Scientist: The target is a bacterial DUF488 domain-containing protein: MAKAKKTAAKKAKPEAKRKSKKPSTLFTIGYELAKPDAVIAELKRAKVKLLVDTRAVAASRKPGFSKRQLAASLDENGIGYLHLQKLGTPDDGRQAARAGKLESLWKIYARHLTTHDAIEAMDELISIVKSGQTVCLLCFERDQACCHRSRIAEIVNERTGADVVDLVPALL

The starting design is a 69-residue minibinder: QLTEEERRRLARLIAILREAGLSPEQIIRRLAENYAADDDEEQPSLYRAFARGFSGLSPEEQAWIRARL

Here is the predicted structure of the unmutated complex.
């Protein structure tokens, strides 16, 4: 089995011989069962410059994680905050998730990502990642595989070649 | 209305979006969406200032933002 696929597997490695160039990294994080300090600690350790909030609803009953509170905490640590609400799971998808209907959730989310607003938000996220900014995607679920952030991260990897790394904050 | 802390927060985000190549129009749209109110009760001055989008800001605040686009 050759390495002849140009290892374009990372897609970003079209030129494996460019030693000093490294693919960018896209981080993701979920705040389930974590305090704000633990989330921020991971962002600082990874040198994240921009947290992209991908929640459709950013009003949170978990202390410190409302849109307003989170943005303020990030700013105290020199980290930008951008809410790309249109990348969030629409209401019927969130209802499916609460009902444990994961197959329905993923069908709904896939359809949502084909809408003009979601495409536009995705294109802007791609531009930000391509500019070399260190970005982290935020959603609720601790397990990335259970969160729409995994679908976003796959698209970013495919379109930019950025490696995806899920940050796991310390538990409560 | 906007505090110095709120202006620094805005300036940081504007700079990031400019470096990413977003147009002034795209940046204005993202700022308005970014500071759209939560469903929660009291709004800090930054979120209240953006309650009617960019055009709802005071002329001084609009000029301050435009100078950084």
């Amino acid at each position: 089995m050759a390495k002849a696929k140009k290892t374009a597997a990372k897609k970003a490695k079209p030129e494996a011989k460019r030693k000093s160039k490294k693919p960018s990294t896209l981080f993701t994080i979920g705040y389930e069962l974590a305090k704000p300090d633990a989330v921020i600690a991971e962002l600082k350790r990874a040198k994240v410059k921009l947290l992209v909030d991908t929640r459709a609803v950013a009003a949170s009953r978990k202390p410190g994680f409302s849109k307003r509170q989170l943005a303020a905490s990030l700013d105290e640590n020199g980290i930008g905050y951008l809410h790309l609400q249109k990348l969030g799971t629409p209401d019927d998808g969130r209802q499916a998730a609460r009902a444990g209907k994961l197959e329905s959730l993923w069908k709904i989310y896939a359809r949502h990502l084909t809408t003009h607003d979601a495409i536009e938000a995705m294109d802007e996220l791609i531009s930000i990642v391509k500019s070399g900014q260190t970005v982290c995607l935020l959603c609720f679920e601790r397990d990335q595989a259970c969160c729409h952030r995994s679908r976003i991260a796959e698209i970013v990897n495919e379109r930019t070649g950025a490696d995806v790394v899920d940050l796991v904050p310390a538990l409560l | 209305q906007l505090t110095e802390e709120e202006r620094r927060r805005l300036a940081r985000l504007i700079a990031i979006l400019r470096e990413a190549g977003l147009s002034p129009e795209q940046i204005i749209r993202r700022l308005a969406e970014n500071y759209a109110a939560d469903d929660d009760e009291e709004q800090p001055s930054l979120y209240r200032a953006f309650a009617r989008g960019f055009s709802g800001l005071s002329p001084e605040e609009q000029a301050w933002i435009r100078a950084r686009l």

How does it sit?

Colleague: The structures and binding changes are all computed, with nothing measured in the lab. The binder's first helix lies along the target's Asp75, Leu82, Ile128 and Gln133. Its second helix pairs Arg29 and Arg30 with an acidic target patch, Glu120 and Glu124. The following loop and third helix meet the target's Lys67 and Arg68.

Scientist: What does asparagine in place of the binder's Arg9 do?

Colleague: It is predicted to be harmless. In the first helix, arginine rests against the target's Ala72 and Asp75. The shorter asparagine reaches only Asp75, so the Ala72 contact seems dispensable. The parent sequence stays unchanged.

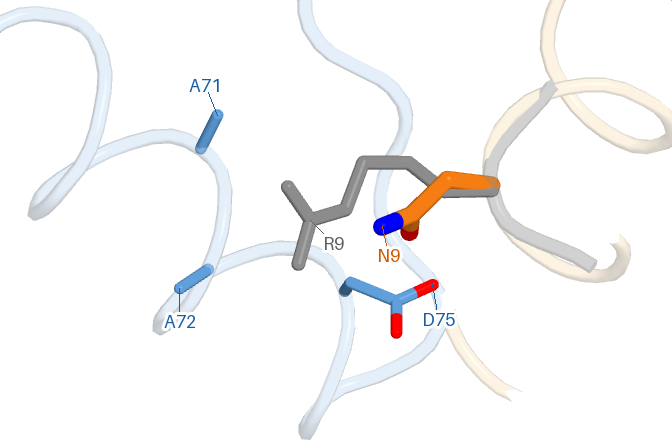
Asparagine (orange) in place of Arg9 (gray), with the target's Ala71, Ala72 and Asp75 (blue). Throughout, dashed lines are the polar contacts of just the one model drawn; the text counts only contacts that most of the models share.

Scientist: And lysine in place of Leu17, with arginine in place of Ala20?

Colleague: The predicted effect is strongly negative. Both original first-helix residues touch the target's Ile128, and the variant has no reliable placement. Long, charged side chains probably suit that nonpolar spot poorly, though neither can be blamed individually.

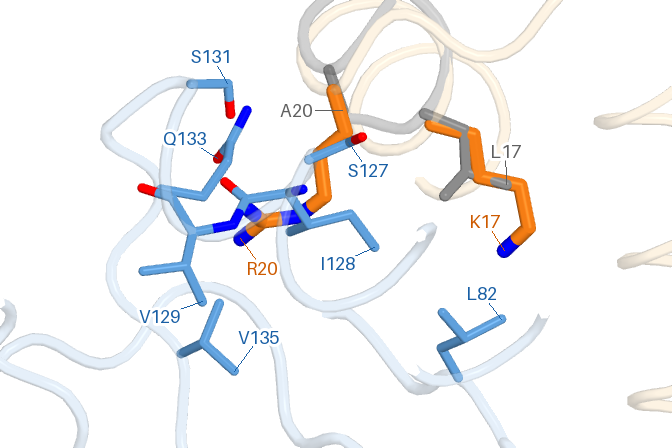
Lysine and arginine in place of Leu17 and Ala20, overlaid on the earlier pose near the target's Leu82, Ile128 and Ser131.

Scientist: Tyrosine in place of Arg30?

Colleague: That variant is far inferior by the score. Arginine lies against the target's Leu84 and forms a salt bridge with Glu124. Tyrosine cannot supply the positive charge, which may be why the docking becomes uncertain.

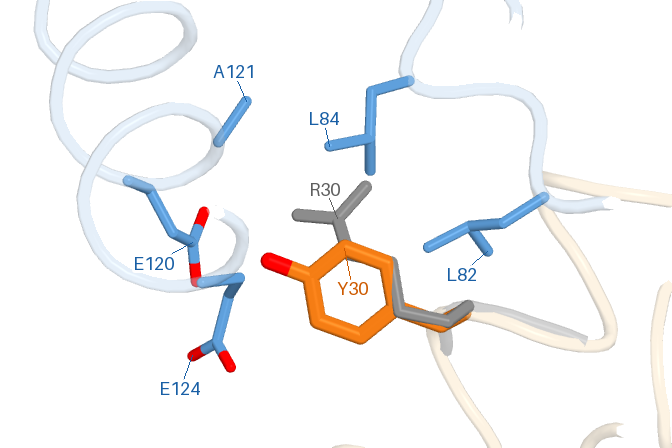
Tyrosine in place of Arg30, with the target's Leu82, Leu84 and Glu124.

Scientist: What about glutamate in place of Gln43?

Colleague: It is predicted to be very harmful. This loop glutamine only grazes the target's Arg68, yet the variant has no dependable pose. An acid near arginine sounds attractive, and the contacts don't explain the loss.

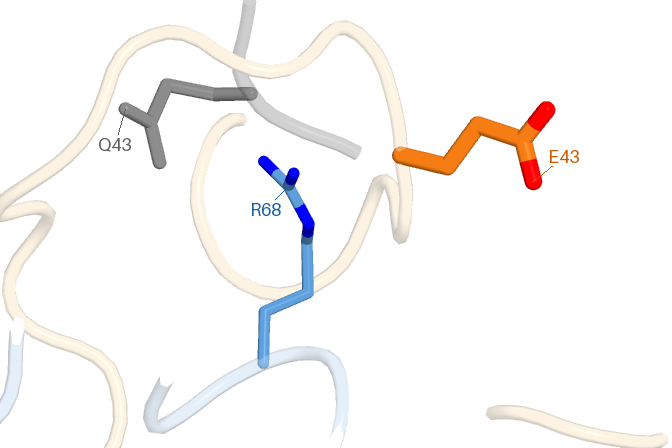
Glutamate in place of Gln43, overlaid on the earlier pose beside the target's Arg68.

Scientist: Phenylalanine in place of Arg9?

Colleague: The predicted effect is negative. Like asparagine, it keeps the target's Asp75 and loses Ala72, so the contacts don't separate them. Perhaps that carboxylate prefers a polar neighbor to a nonpolar ring.

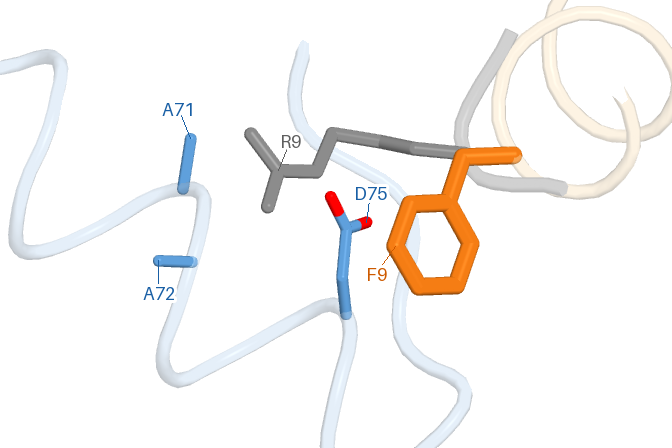
Phenylalanine in place of Arg9, with the target's Ala71, Ala72 and Asp75.

Scientist: Glutamate in place of Asp38?

Colleague: The score is essentially level. The longer loop residue keeps its charge and its contact with the target's Lys67, and also reaches Ala59, to no evident benefit. Aspartate stays.

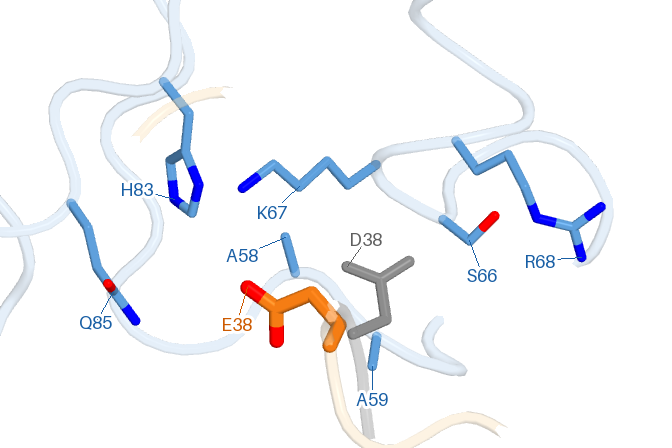
Glutamate in place of Asp38, with the target's Ala59, Lys67 and Arg68.

Scientist: How does glutamine in place of Asn34 fare?

Colleague: The predicted effect is neutral. Both second-helix amides hydrogen-bond to the backbone of the target's Tyr81 and His83, touch Leu82, and bond to Lys67 through their own backbone. Glutamine also leans on Tyr81. The binder's Arg12 gains a hydrogen bond to the target's Gly78, while the binder's Glu33 loses one to Lys67. Either amide seems to serve, and asparagine remains.

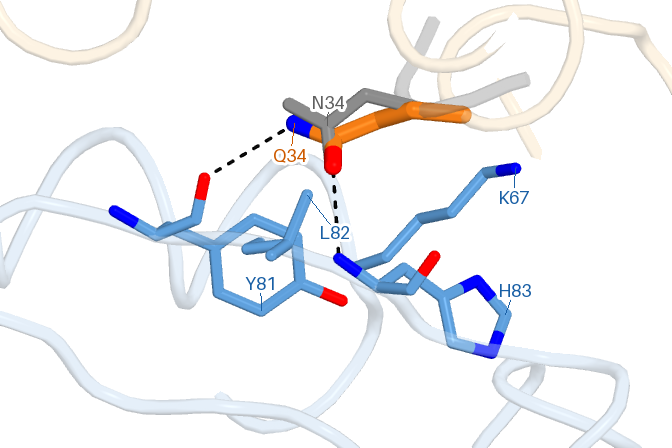
Glutamine in place of Asn34, with the target's Lys67, Tyr81, Leu82 and His83.

Scientist: Valine in place of Arg29?

Colleague: It is predicted to be very harmful. Arginine bridges to the target's Glu120 and Glu124, whereas short, uncharged valine makes no lasting contact. The binder's Leu17 also leaves the target's Ile128, suggesting that these salt bridges steady the neighboring packing.

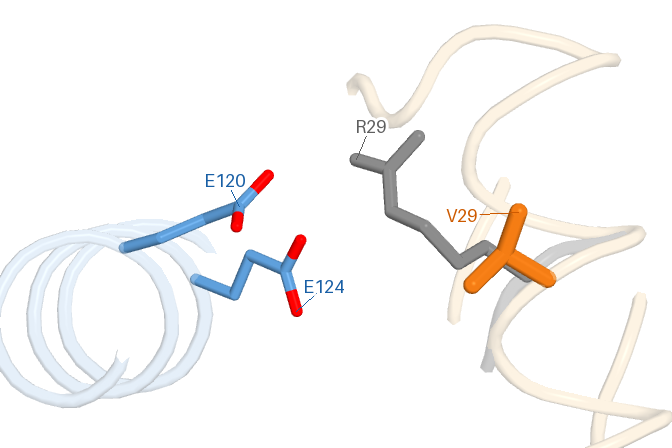
Valine in place of Arg29, with the target's Glu120 and Glu124.

Scientist: Leucine in place of Glu19?

Colleague: This one is superior by the score. A first-helix hydrogen bond to the target's Gln133 gives way to packing against it, and the backbone of the binder's Ile16 now bonds to Gln133. Nonpolar cover may suit this spot better than a charge. The variant becomes the parent sequence.

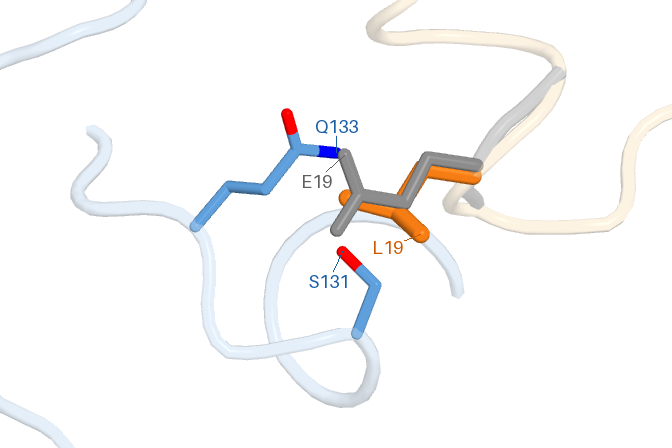
Leucine in place of Glu19, with the target's Ser131 and Gln133.

Scientist: Lysine in place of Glu5, together with phenylalanine in place of Arg30?

Colleague: The predicted effect is strongly negative. Glu5, in the first helix, sits near the target's like-charged Asp75, so lysine looks reasonable. But phenylalanine gives up the salt bridge to the target's Glu124, and no convincing pose emerges. The tyrosine result makes position 30 the likelier cause, although this pair cannot prove it.

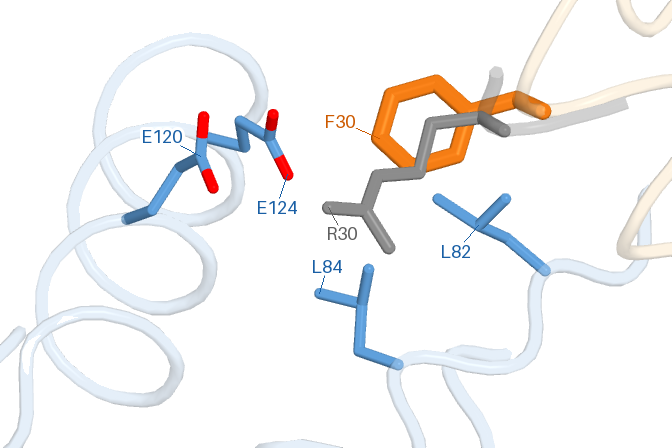
Phenylalanine in place of Arg30, with the target's Leu82, Leu84 and Glu124.

Scientist: Aspartate in place of Arg29?

Colleague: By the score, it is far inferior. Both salt bridges vanish, and the binder's Leu17 and Glu41 lose the target's Ile128 and Arg68, respectively. Repulsion may contribute, but valine also fares badly, so losing arginine is probably enough.

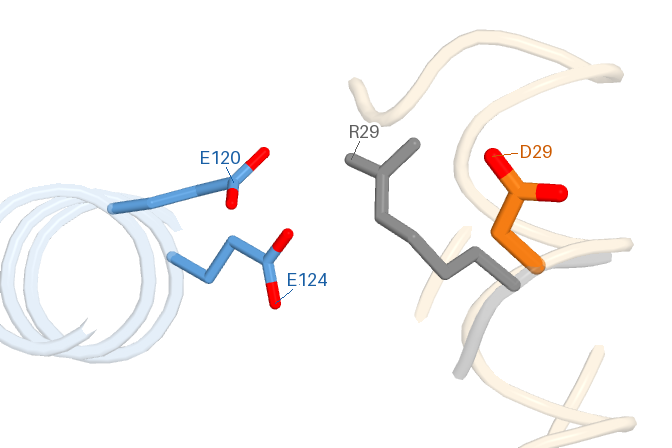
Aspartate in place of Arg29, with the target's Glu120 and Glu124.

Scientist: Asparagine in place of Ala20?

Colleague: It is predicted to be very harmful. Alanine fits against the target's Ile128, and with asparagine the binder has no trustworthy placement. Along with the earlier arginine-containing variant, this suggests little tolerance for larger, polar side chains here.

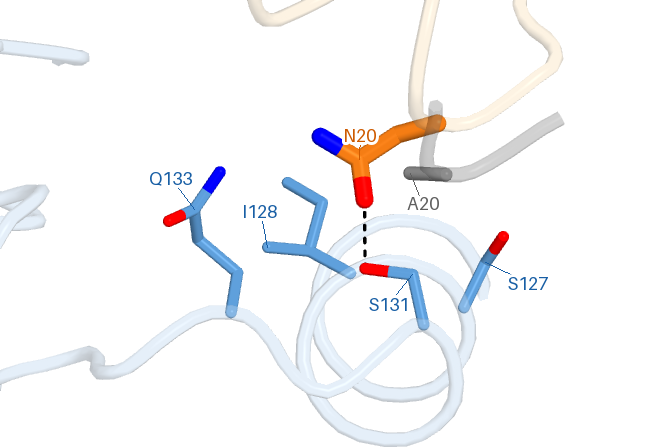
Asparagine in place of Ala20, with the target's Ser127, Ile128 and Ser131.

Scientist: Tyrosine in place of Leu22?

Colleague: The substitution is predicted to be harmless. This loop leucine touches the target's Glu124, and tyrosine adds a hydrogen bond there and reaches Ile128. However, the binder's Arg8, Leu13 and Leu17 lose the target's Asp75, Leu82 and Ile128, respectively. The gains and losses may cancel, and leucine stays.

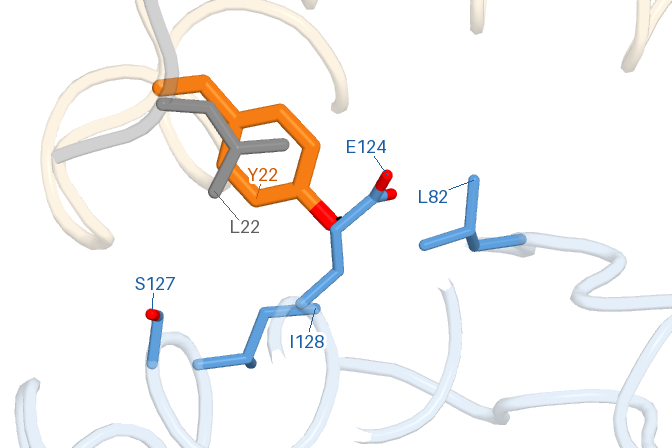
Tyrosine in place of Leu22, with the target's Leu82, Glu124 and Ile128.

Scientist: Alanine in place of Glu5, plus proline in place of Glu42?

Colleague: The pair is predicted to be helpful. Alanine removes a negative charge near the target's Asp75, making no steady contact itself. Glu42 has none in this parent sequence, while proline brushes the target's Arg68. In the binder's loop, Asp38 now meets the target's Lys67, Asp39 forms a salt bridge with Arg68, and Gln43 hydrogen-bonds to it. The binder's Arg8 loses its bridge to Asp75. Less repulsion or a stiffer loop could be responsible, and both substitutions are carried forward.

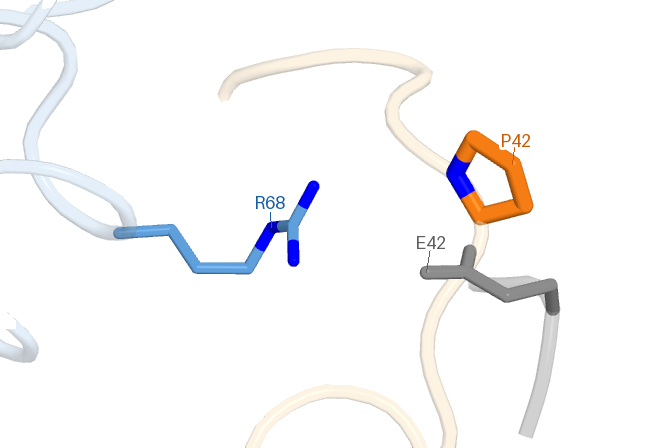
Proline in place of Glu42, with the target's Arg68.

Scientist: Glycine in place of Arg52?

Colleague: The predicted effect is positive. Neither residue makes lasting target contact from this third-helix position. The binder's Gln26 gains a hydrogen bond to the target's Glu124, but the contacts don't reveal why. This substitution is kept too.

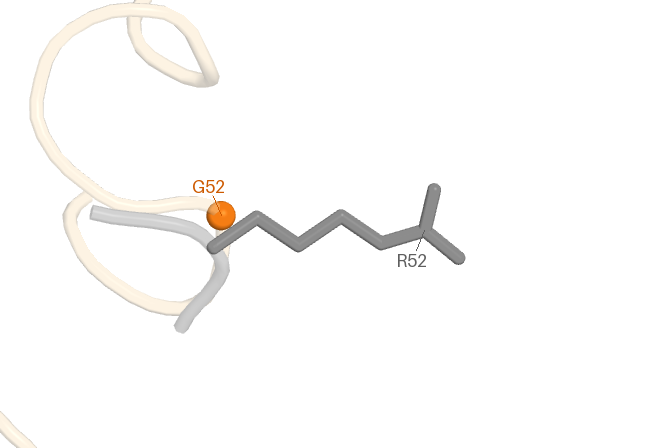
Glycine in place of Arg52, with no target residue close enough to be drawn.

Scientist: Which design is best overall?

Colleague: The one carrying Ala5, Leu19, Pro42 and Gly52. It is far superior to the start by the score, with a confidently predicted interface.

Its sequence is: QLTEAERRRLARLIAILRLAGLSPEQIIRRLAENYAADDDEPQPSLYRAFAGGFSGLSPEEQAWIRARL

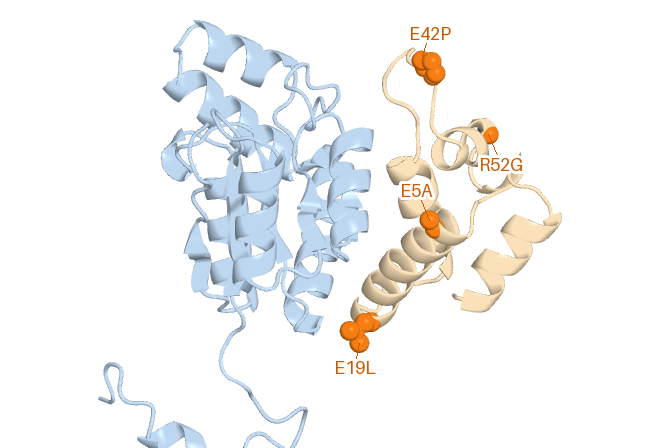
The final complex, with the target pale blue, the binder pale orange and the substituted side chains as orange spheres.

Scientist: So what does this target want from a binder?

Colleague: The predictions favor arginines at binder positions 29 and 30, facing the target's Glu120 and Glu124. They favor nonpolar packing along the first helix: Leu13 on the target's Leu82, Leu17 and a small Ala20 on Ile128, and Ile16 and Leu19 on Gln133. Either amide at binder position 34 can hold the target's backbone at Tyr81 and His83, and position 9 is better polar than phenylalanine.

They also favor Gly52, and Ala5 and Pro42 as a pair. They argue against valine or aspartate at 29, aromatic rings at 30, larger polar residues at 20 and glutamate at 43. Extra contacts alone, as at 22 and 38, bring no predicted gain.